Side-chain substitutions in a minibinder against a DUF4442 protein

The target was a DUF4442 domain-containing protein from Actinomycetota.

Target sequence: MPNVDFDAIAKGMAMAVPFVGYLGIEIEEISAGEATVVLPRRNELTNHVGSQHAGALFTVAETASGAAFVAAFAVRMGDVTPLARSAEIEFLKIASGAITASAKLGVDAAEALAILDAEGKVEFPCEVELSDKSGTVVATATVGWHVRLKDPSPV

Starting minibinder sequence: SEELKRYARELKSLKEEAKKLGDPEALILIWFATELVEKYEAAGDDPELQKKYLDQIKELIDEVKEILERRSQ

Modelled complex:
Amino acid sequence: MPNVDFDAIAKGMAMAVPFVGYLGIEIEEISAGEATVVLPRRNELTNHVGSQHAGALFTVAETASGAAFVAAFAVRMGDVTPLARSAEIEFLKIASGAITASAKLGVDAAEALAILDAEGKVEFPCEVELSDKSGTVVATATVGWHVRLKDPSPV
Amino acid sequence: SEELKRYARELKSLKEEAKKLGDPEALILIWFATELVEKYEAAGDDPELQKKYLDQIKELIDEVKEILERRSQ
């Protein structure tokens, strides 16, 4: 994507989804079908042993997946009914410090839009890797997306 | 509210402009602003919450306009 103002997008996201704003989730990169977001280290988000709370890890993974989705389907805004029908997370290692969630849709964004236009619906996974500052993968998540065209005459 | 209706019309116009320019940042911000319009409509009779949403929608509209003006040069 050309020179995107990630601060503007992060601000808009926090307005639209207050829980994301509460966690302080930041945008590092967003493009059609891909997103990288960061869950900062804050005392309020740590568990009883000082690492990131599992719920915060799930939320940053879900946020990364949603950002990748919104970027991919932005041109069809208002025309689609999206559903994150399932989500799974696996905790692999202790998640200390700021955690980066990197999401990628399991389908090319242009191809997903073409399938949606041809069939009225499309399904795909979004894979998310959560890593610490050293690059160690501490968790992985998969979000199952189902997207359908709306009835074209609301209003 | 007349103010909300004006913002909704502006968002529709800005969406068409952003699509013509192919500006993904503007389209994403328009999506978030549209969500806030829906939240305003769902909020019921809560003047403080209604004002909060209107202020947020305006802020995003202003940002979108600035982006599109720069991209059209």
């Amino acid at each position: 994507m050309p020179n995107v103002d990630f601060d503007a997008i992060a601000k808009g996201m926090a307005m639209a989804v207050p829980f994301v704003g509460y966690l302080g989730i930041e945008i590092e990169e967003i493009s059609a079908g891909e997103a990288t977001v960061v869950l900062p280290r804050r005392n309020e988000l740590t568990n009883h042993v000082g690492s990131q709370h599992a719920g915060a890890l799930f939320t940053v993974a879900e946020t990364a997946s949603g950002a990748a989705f919104v970027a991919a389907f932005a041109v069809r805004m208002g025309d689609v009914t999206p559903l994150a029908r399932s989500a799974e997370i696996e905790f692999l290692k202790i998640a200390s410090g700021a955690i980066t969630a990197s999401a990628k849709l399991g389908v090319d964004a242009a191809e997903a839009l073409a399938i949606l236009d041809a069939e009225g619906k499309v399904e795909f996974p979004c894979e998310v890797e959560l890593s610490d500052k050293s690059g160690t993968v501490v968790a992985t998540a998969t979000v199952g997306w189902h997207v359908r065209l709306k009835d074209p005459s609301p209003v | 509210s007349e103010e909300l209706k004006r913002y909704a019309r502006e968002l529709k116009s800005l969406k068409e402009e952003a699509k013509k320019l192919g500006d993904p940042e503007a389209l994403i911000l328009i999506w978030f602003a549209t969500e806030l319009v829906e939240k305003y409509e769902a909020a019921g009779d809560d003047p403080e919450l209604q004002k909060k949403y209107l202020d947020q929608i305006k802020e995003l509209i202003d940002e979108v306009k600035e982006i599109l003006e720069r991209r059209s040069q």

All structures and binding effects described here came from computation, and none was measured.

The first candidate, P24→E + E25→T + L36→V, was predicted to bind better than the starting design. All three substitutions lay in the binder's second helix. Position 24 left target M1 to rest against target S31 and hydrogen-bond to the backbone of target A32. T25 kept contact with target I9 while removing a negative charge beside target D5, and V36 reached target A16 as well as M15. Relief of charge repulsion may have helped, but no substitution could be credited alone. All three were carried forward as the best design so far.

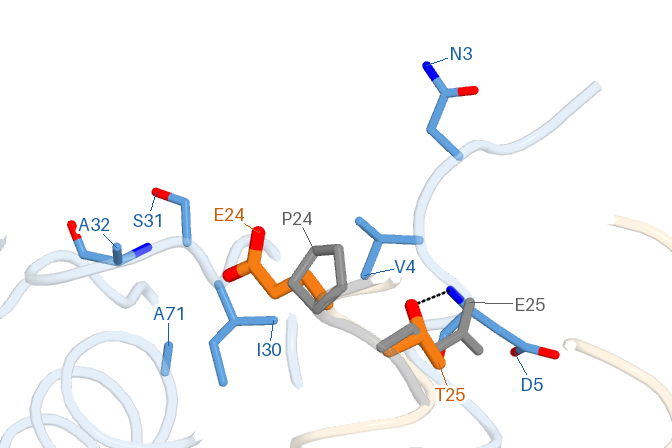
E25→T and P24→E near target V4, D5, S31 and A32, with old side chains in gray, new ones in orange and target residues in blue. Only one of the repeated predictions is pictured each time, with dashes for its possible hydrogen bonds; only those that persist from model to model count as bonds in the text.

E35→K, in the same helix, lowered the predicted affinity and was not kept. The glutamate had rested against target A16, whereas the lysine only grazed it. So small a change in contact explained little, although reversing the charge may have contributed.

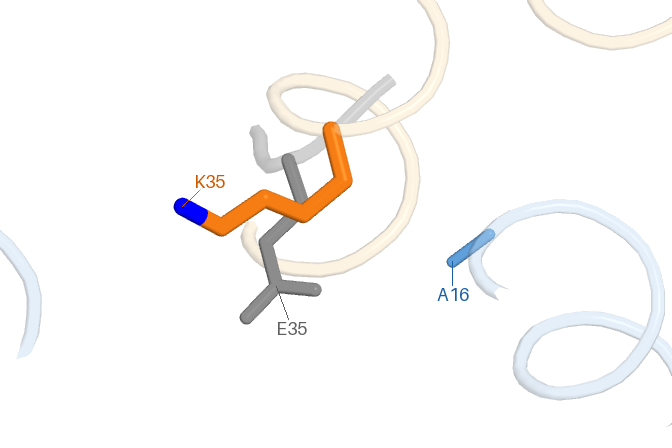
E35→K beside target A16.

All told, the K39→E candidate was expected to bind far more weakly than the best design so far. K39, further along the second helix, had hydrogen-bonded to the backbone of target M15. The glutamate found no lasting partner, and the binder shifted on the target. Lysine can donate a hydrogen bond to a backbone carbonyl and a charged glutamate cannot, so the substitution probably removed an anchor.

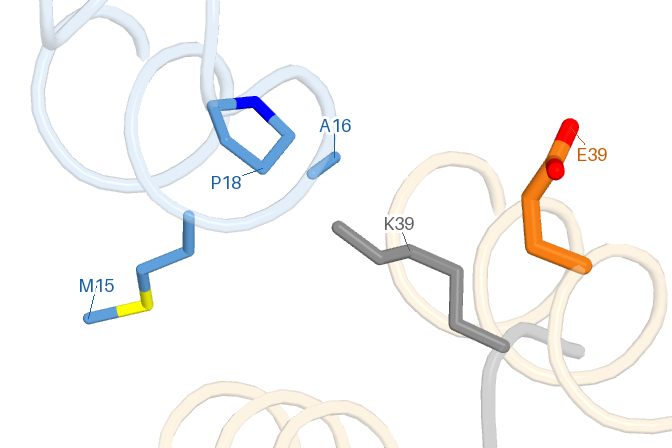
K39→E with target M15, A16 and P18.

Modelling E59→L, in the third helix, suggested much poorer binding. E59 had formed a salt bridge with target K11 while lying against target M15. Leucine preserved the contact with the methionine but had no charge to offer the lysine, which implied that nonpolar contact alone was insufficient here.

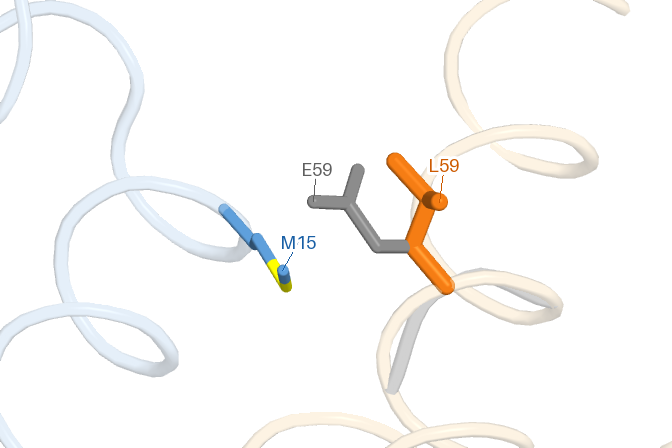
E59→L beside target M15, with the old binder laid onto the new pose.

For K15→S + I28→M + V36→Y, predicted affinity fell steeply. K15, in the first helix, had touched target M77. In the second helix, I28 had nestled among target I9, I30, V70 and A71, and V36 had met target M15 and A16. The altered binder could not be placed reliably on the target, leaving no new contacts to interpret and no way to divide the blame.

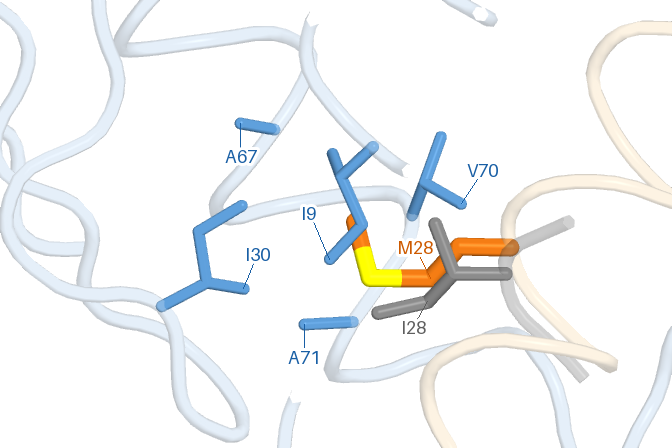
I28→M with target I9, I30, A67, V70 and A71.

On balance, the I28→V candidate was predicted to bind more weakly. Valine, one carbon smaller, still reached target I9 and V70 but no longer met target I30 and A71. Since both side chains are branched and nonpolar, the likeliest cause was incomplete filling of this hydrophobic patch.

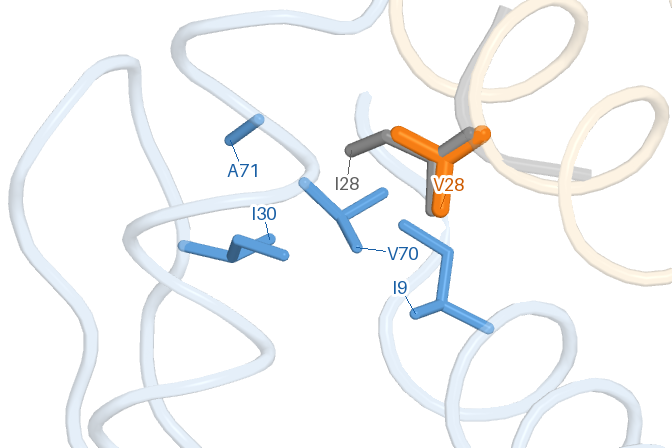
I28→V among target I9, I30, V70 and A71.

The calculation for E59→A pointed to much poorer binding. Alanine, like leucine before it, stayed in touch with target M15 and gave up the salt bridge to target K11. Similar results from a small and a large nonpolar residue suggested that the missing charge mattered more than size.

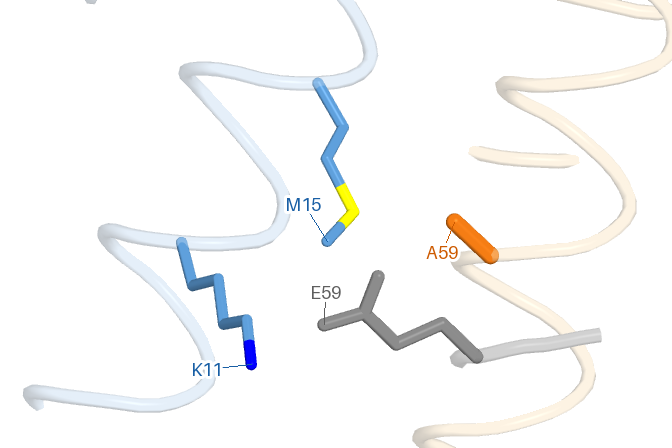
E59→A with target K11 and M15.

With L60→Q, in the third helix, predicted affinity dropped sharply. Both leucine and glutamine lay against target M15, so the contacts did not account for the result. One possibility was that a polar amide paid a price for leaving water to sit against a methionine.

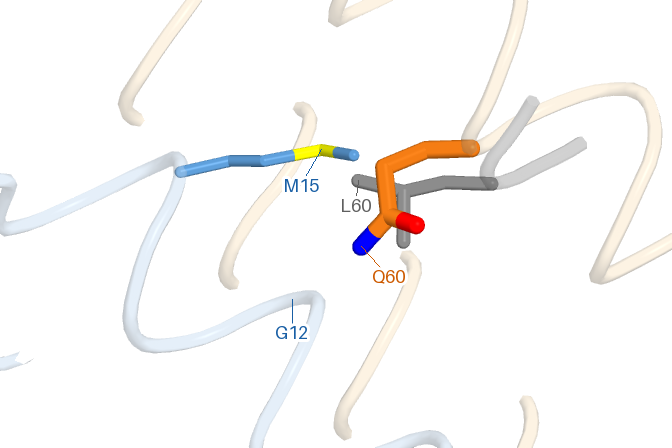
L60→Q near target G12 and M15.

Taken together, I28→Y + V36→W + L60→Y gave a candidate expected to bind far more weakly. Large aromatic rings replaced the isoleucine in the patch around target I9 and V70, and the valine and leucine beside target M15. No dependable arrangement of the complex emerged. Crowding was a plausible cause, though it could not be traced to a particular ring.

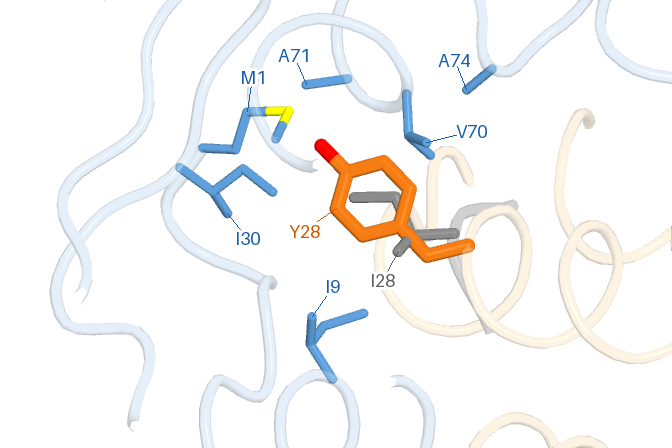
I28→Y with target M1, I9, I30, V70, A71 and A74.

Modelling E59→P indicated much poorer binding. Proline retained contact with target M15, but the salt bridge to target K11 was again lost. The binder also moved, and its K15 and L27 parted from target M77. Proline lacks the backbone hydrogen that a helix uses for bonding, so distortion of the third helix may have compounded the loss of charge.

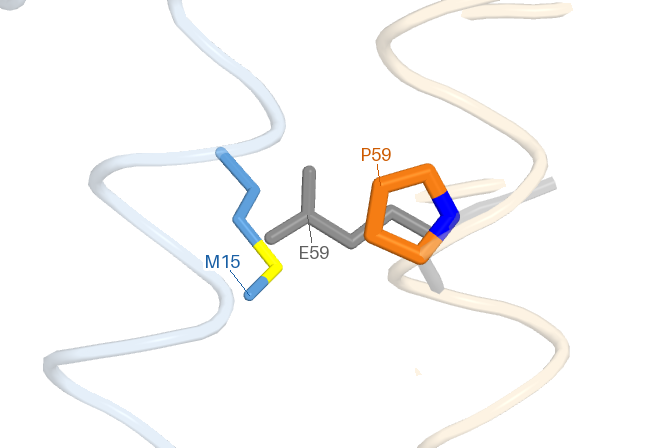
E59→P beside target M15, with the old binder superimposed on the new pose.

L27→M, in the second helix, left predicted affinity about level. Leucine had lain against target V75 and M77, and methionine kept those neighbours while adding target A74. The site appeared to accept either nonpolar side chain. With no clear gain, the best design so far retained L27.

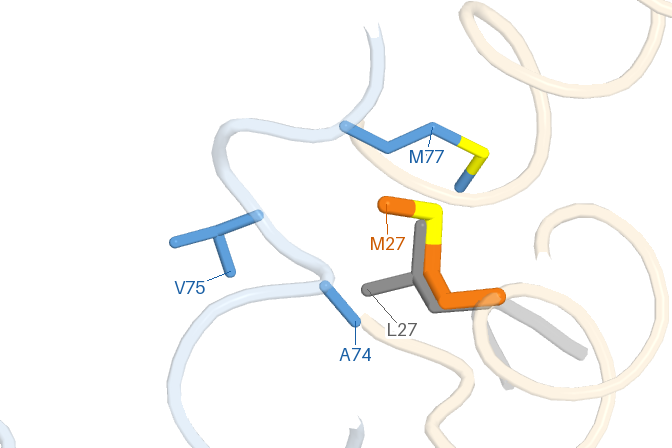
L27→M with target A74, V75 and M77.

Overall, the F32→S candidate was computed to bind far more weakly. From the middle of the second helix, the phenylalanine had covered target G12, M13 and A16, and with serine the binder had no trustworthy placement. Glycine and alanine leave a shallow hollow on a helix, which a flat ring probably filled in a way that a small polar side chain could not.

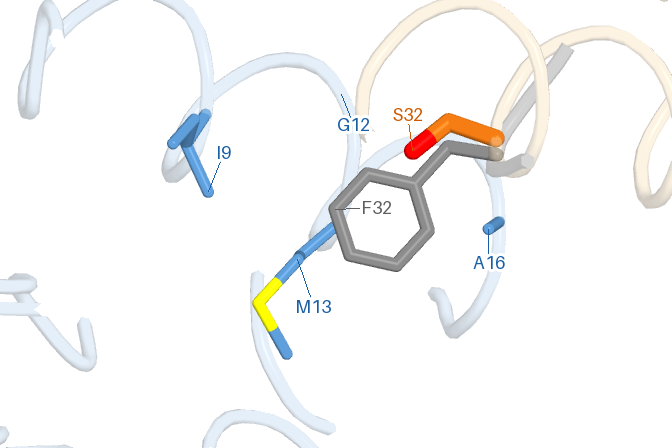
F32→S with target I9, G12, M13 and A16.

The prediction for I30→E + E59→M + E63→N was much poorer binding. In the second helix, binder position 30 lost its hold on target M77. In the third, M59 touched target M15 without bridging to target K11, and N63 only brushed target A8, where E63 had rested. The result agreed with the earlier losses of E59, but the shares of the other two substitutions were unknown.

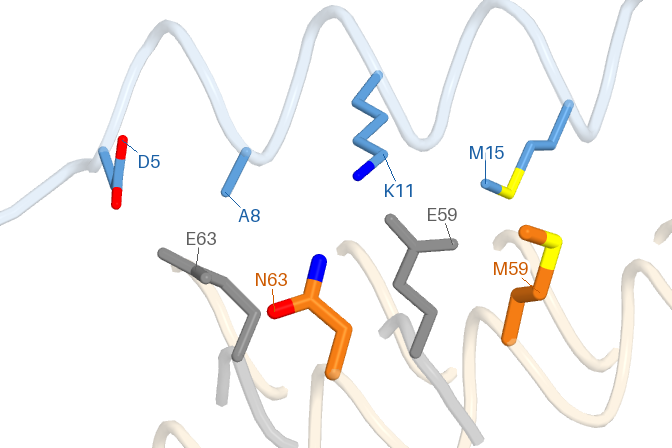
E59→M and E63→N with target D5, A8, K11 and M15.

L60→Y sent predicted affinity far down. Where leucine had met only target M15, tyrosine also touched target G12 and hydrogen-bonded to the backbone of target G12 and A16. Elsewhere, however, binder I28 lost target A71, V36 lost target M15, and E24 lost its bond to target A32. The larger ring may have won its own contacts at the expense of the surrounding fit.

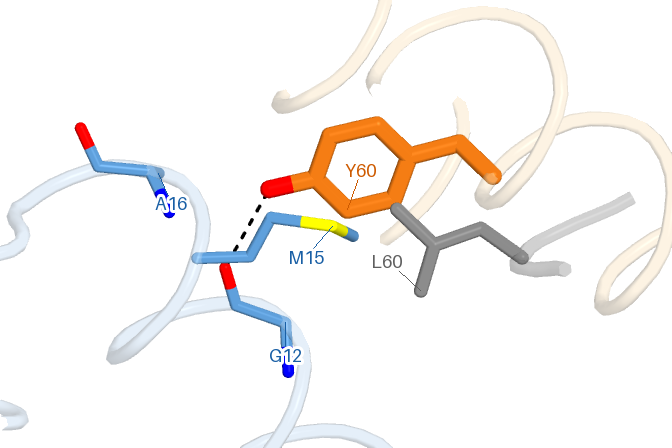
L60→Y with target G12, M15 and A16.

All told, the K19→L candidate was expected to bind much as the best design so far did. Lysine at this first-helix position had only skimmed target V75, and leucine settled against it, while binder L29 lost touch with target I9. The added nonpolar contact brought no evident benefit, and K19 stayed.

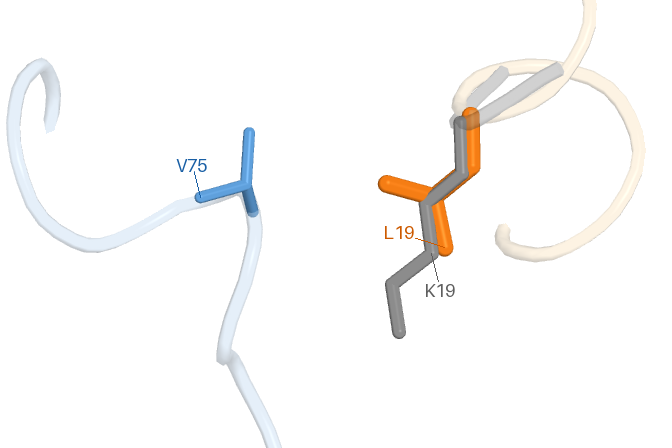
K19→L beside target V75.

Modelling L27→Q suggested poorer binding. Leucine had pressed against target V75 and M77, whereas glutamine made only glancing contact with target A74 and V75. Binder K15 also parted from target M77. Together with the tolerance of methionine, this implied that position 27 needed a nonpolar side chain to match its nonpolar neighbours.

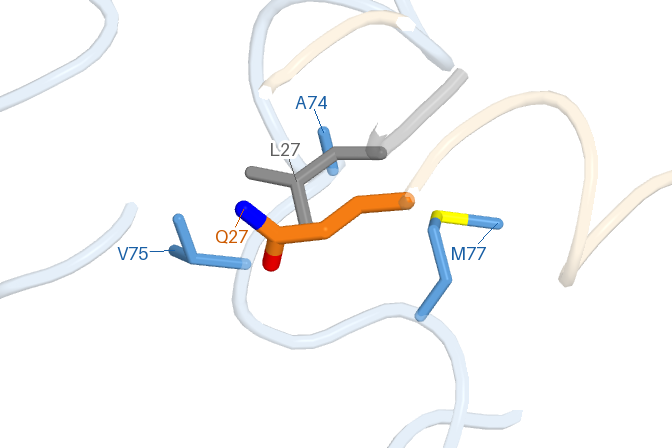
L27→Q with target A74, V75 and M77.

With E24→L, predicted affinity rose. The glutamate, near the start of the second helix, had touched target S31 and hydrogen-bonded to the backbone of target A32. Leucine instead lay against target V4 and A71, and binder R71 gained contact with target P2. Extending the hydrophobic cluster around binder I28 was apparently worth more than the hydrogen bond. This candidate became the best design so far.

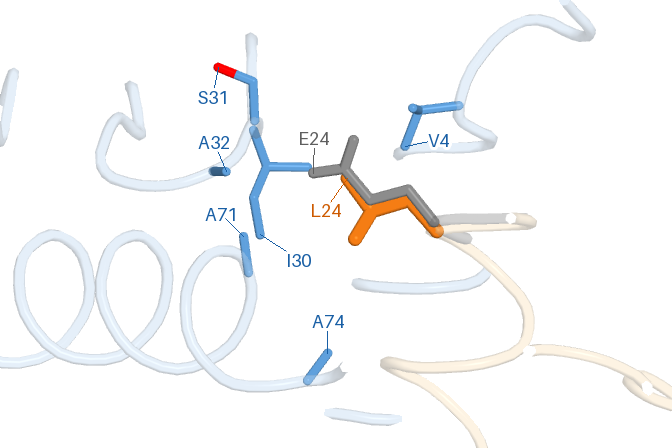
E24→L with target V4, I30, S31, A32, A71 and A74.

On balance, the T25→Q candidate was predicted to bind more weakly than that new design. Glutamine kept threonine's hydrogen bond to the backbone of target D5 and added contact with target V4, D5 and I9, much as the original glutamate had. Among other rearrangements, binder L24 moved from target V4 to S31, and K15 lost a hydrogen bond to the backbone of target M77. The longer side chain may have competed with L24 for room, and T25 was retained.

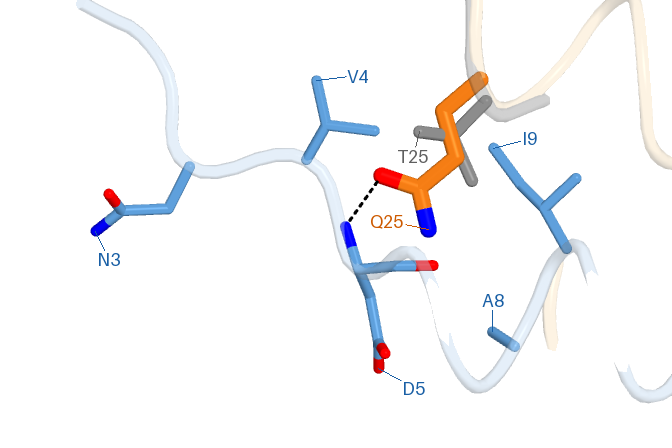
T25→Q with target N3, V4, D5, A8 and I9.

The best design overall carried P24→L + E25→T + L36→V relative to the start. It was predicted to bind far better than the starting design, with a confidently modelled interface.

Final sequence: SEELKRYARELKSLKEEAKKLGDLTALILIWFATEVVEKYEAAGDDPELQKKYLDQIKELIDEVKEILERRSQ

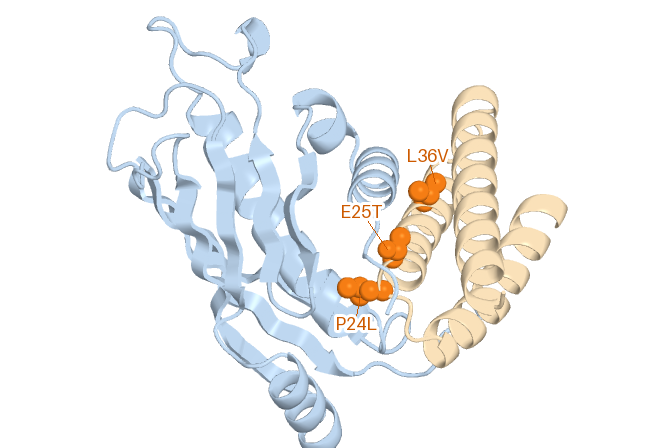
The whole final complex, with the target in pale blue, the binder in pale orange and the side chains that differ from the start as orange spheres.

The predictions favored a binder whose second helix presented a closely fitted nonpolar face. That meant leucine at 24 against target V4 and A71, isoleucine at 28 among target I9, I30, V70 and A71, phenylalanine at 32 over target G12, M13 and A16, and leucine or methionine at 27 near target M77. Binder W31 lay against target F69, V70, F73, A74 and M77, although it was never varied. Around target M15, leucine was preferred at 60, while valine at 36 was accepted but never tested alone.

The favored polar residues were glutamate at 59 to pair with target K11, lysine at 39 to bond with the backbone of target M15 and A16, and a short, neutral threonine at 25 beside target D5. The predictions argued against removing the charge at 59, reversing it at 35 or 39, shrinking 28 or 32, placing glutamine at 25, 27 or 60, and introducing tyrosine at 60. Added contacts were a poor guide on their own, since several candidates gained them with no improvement in predicted binding.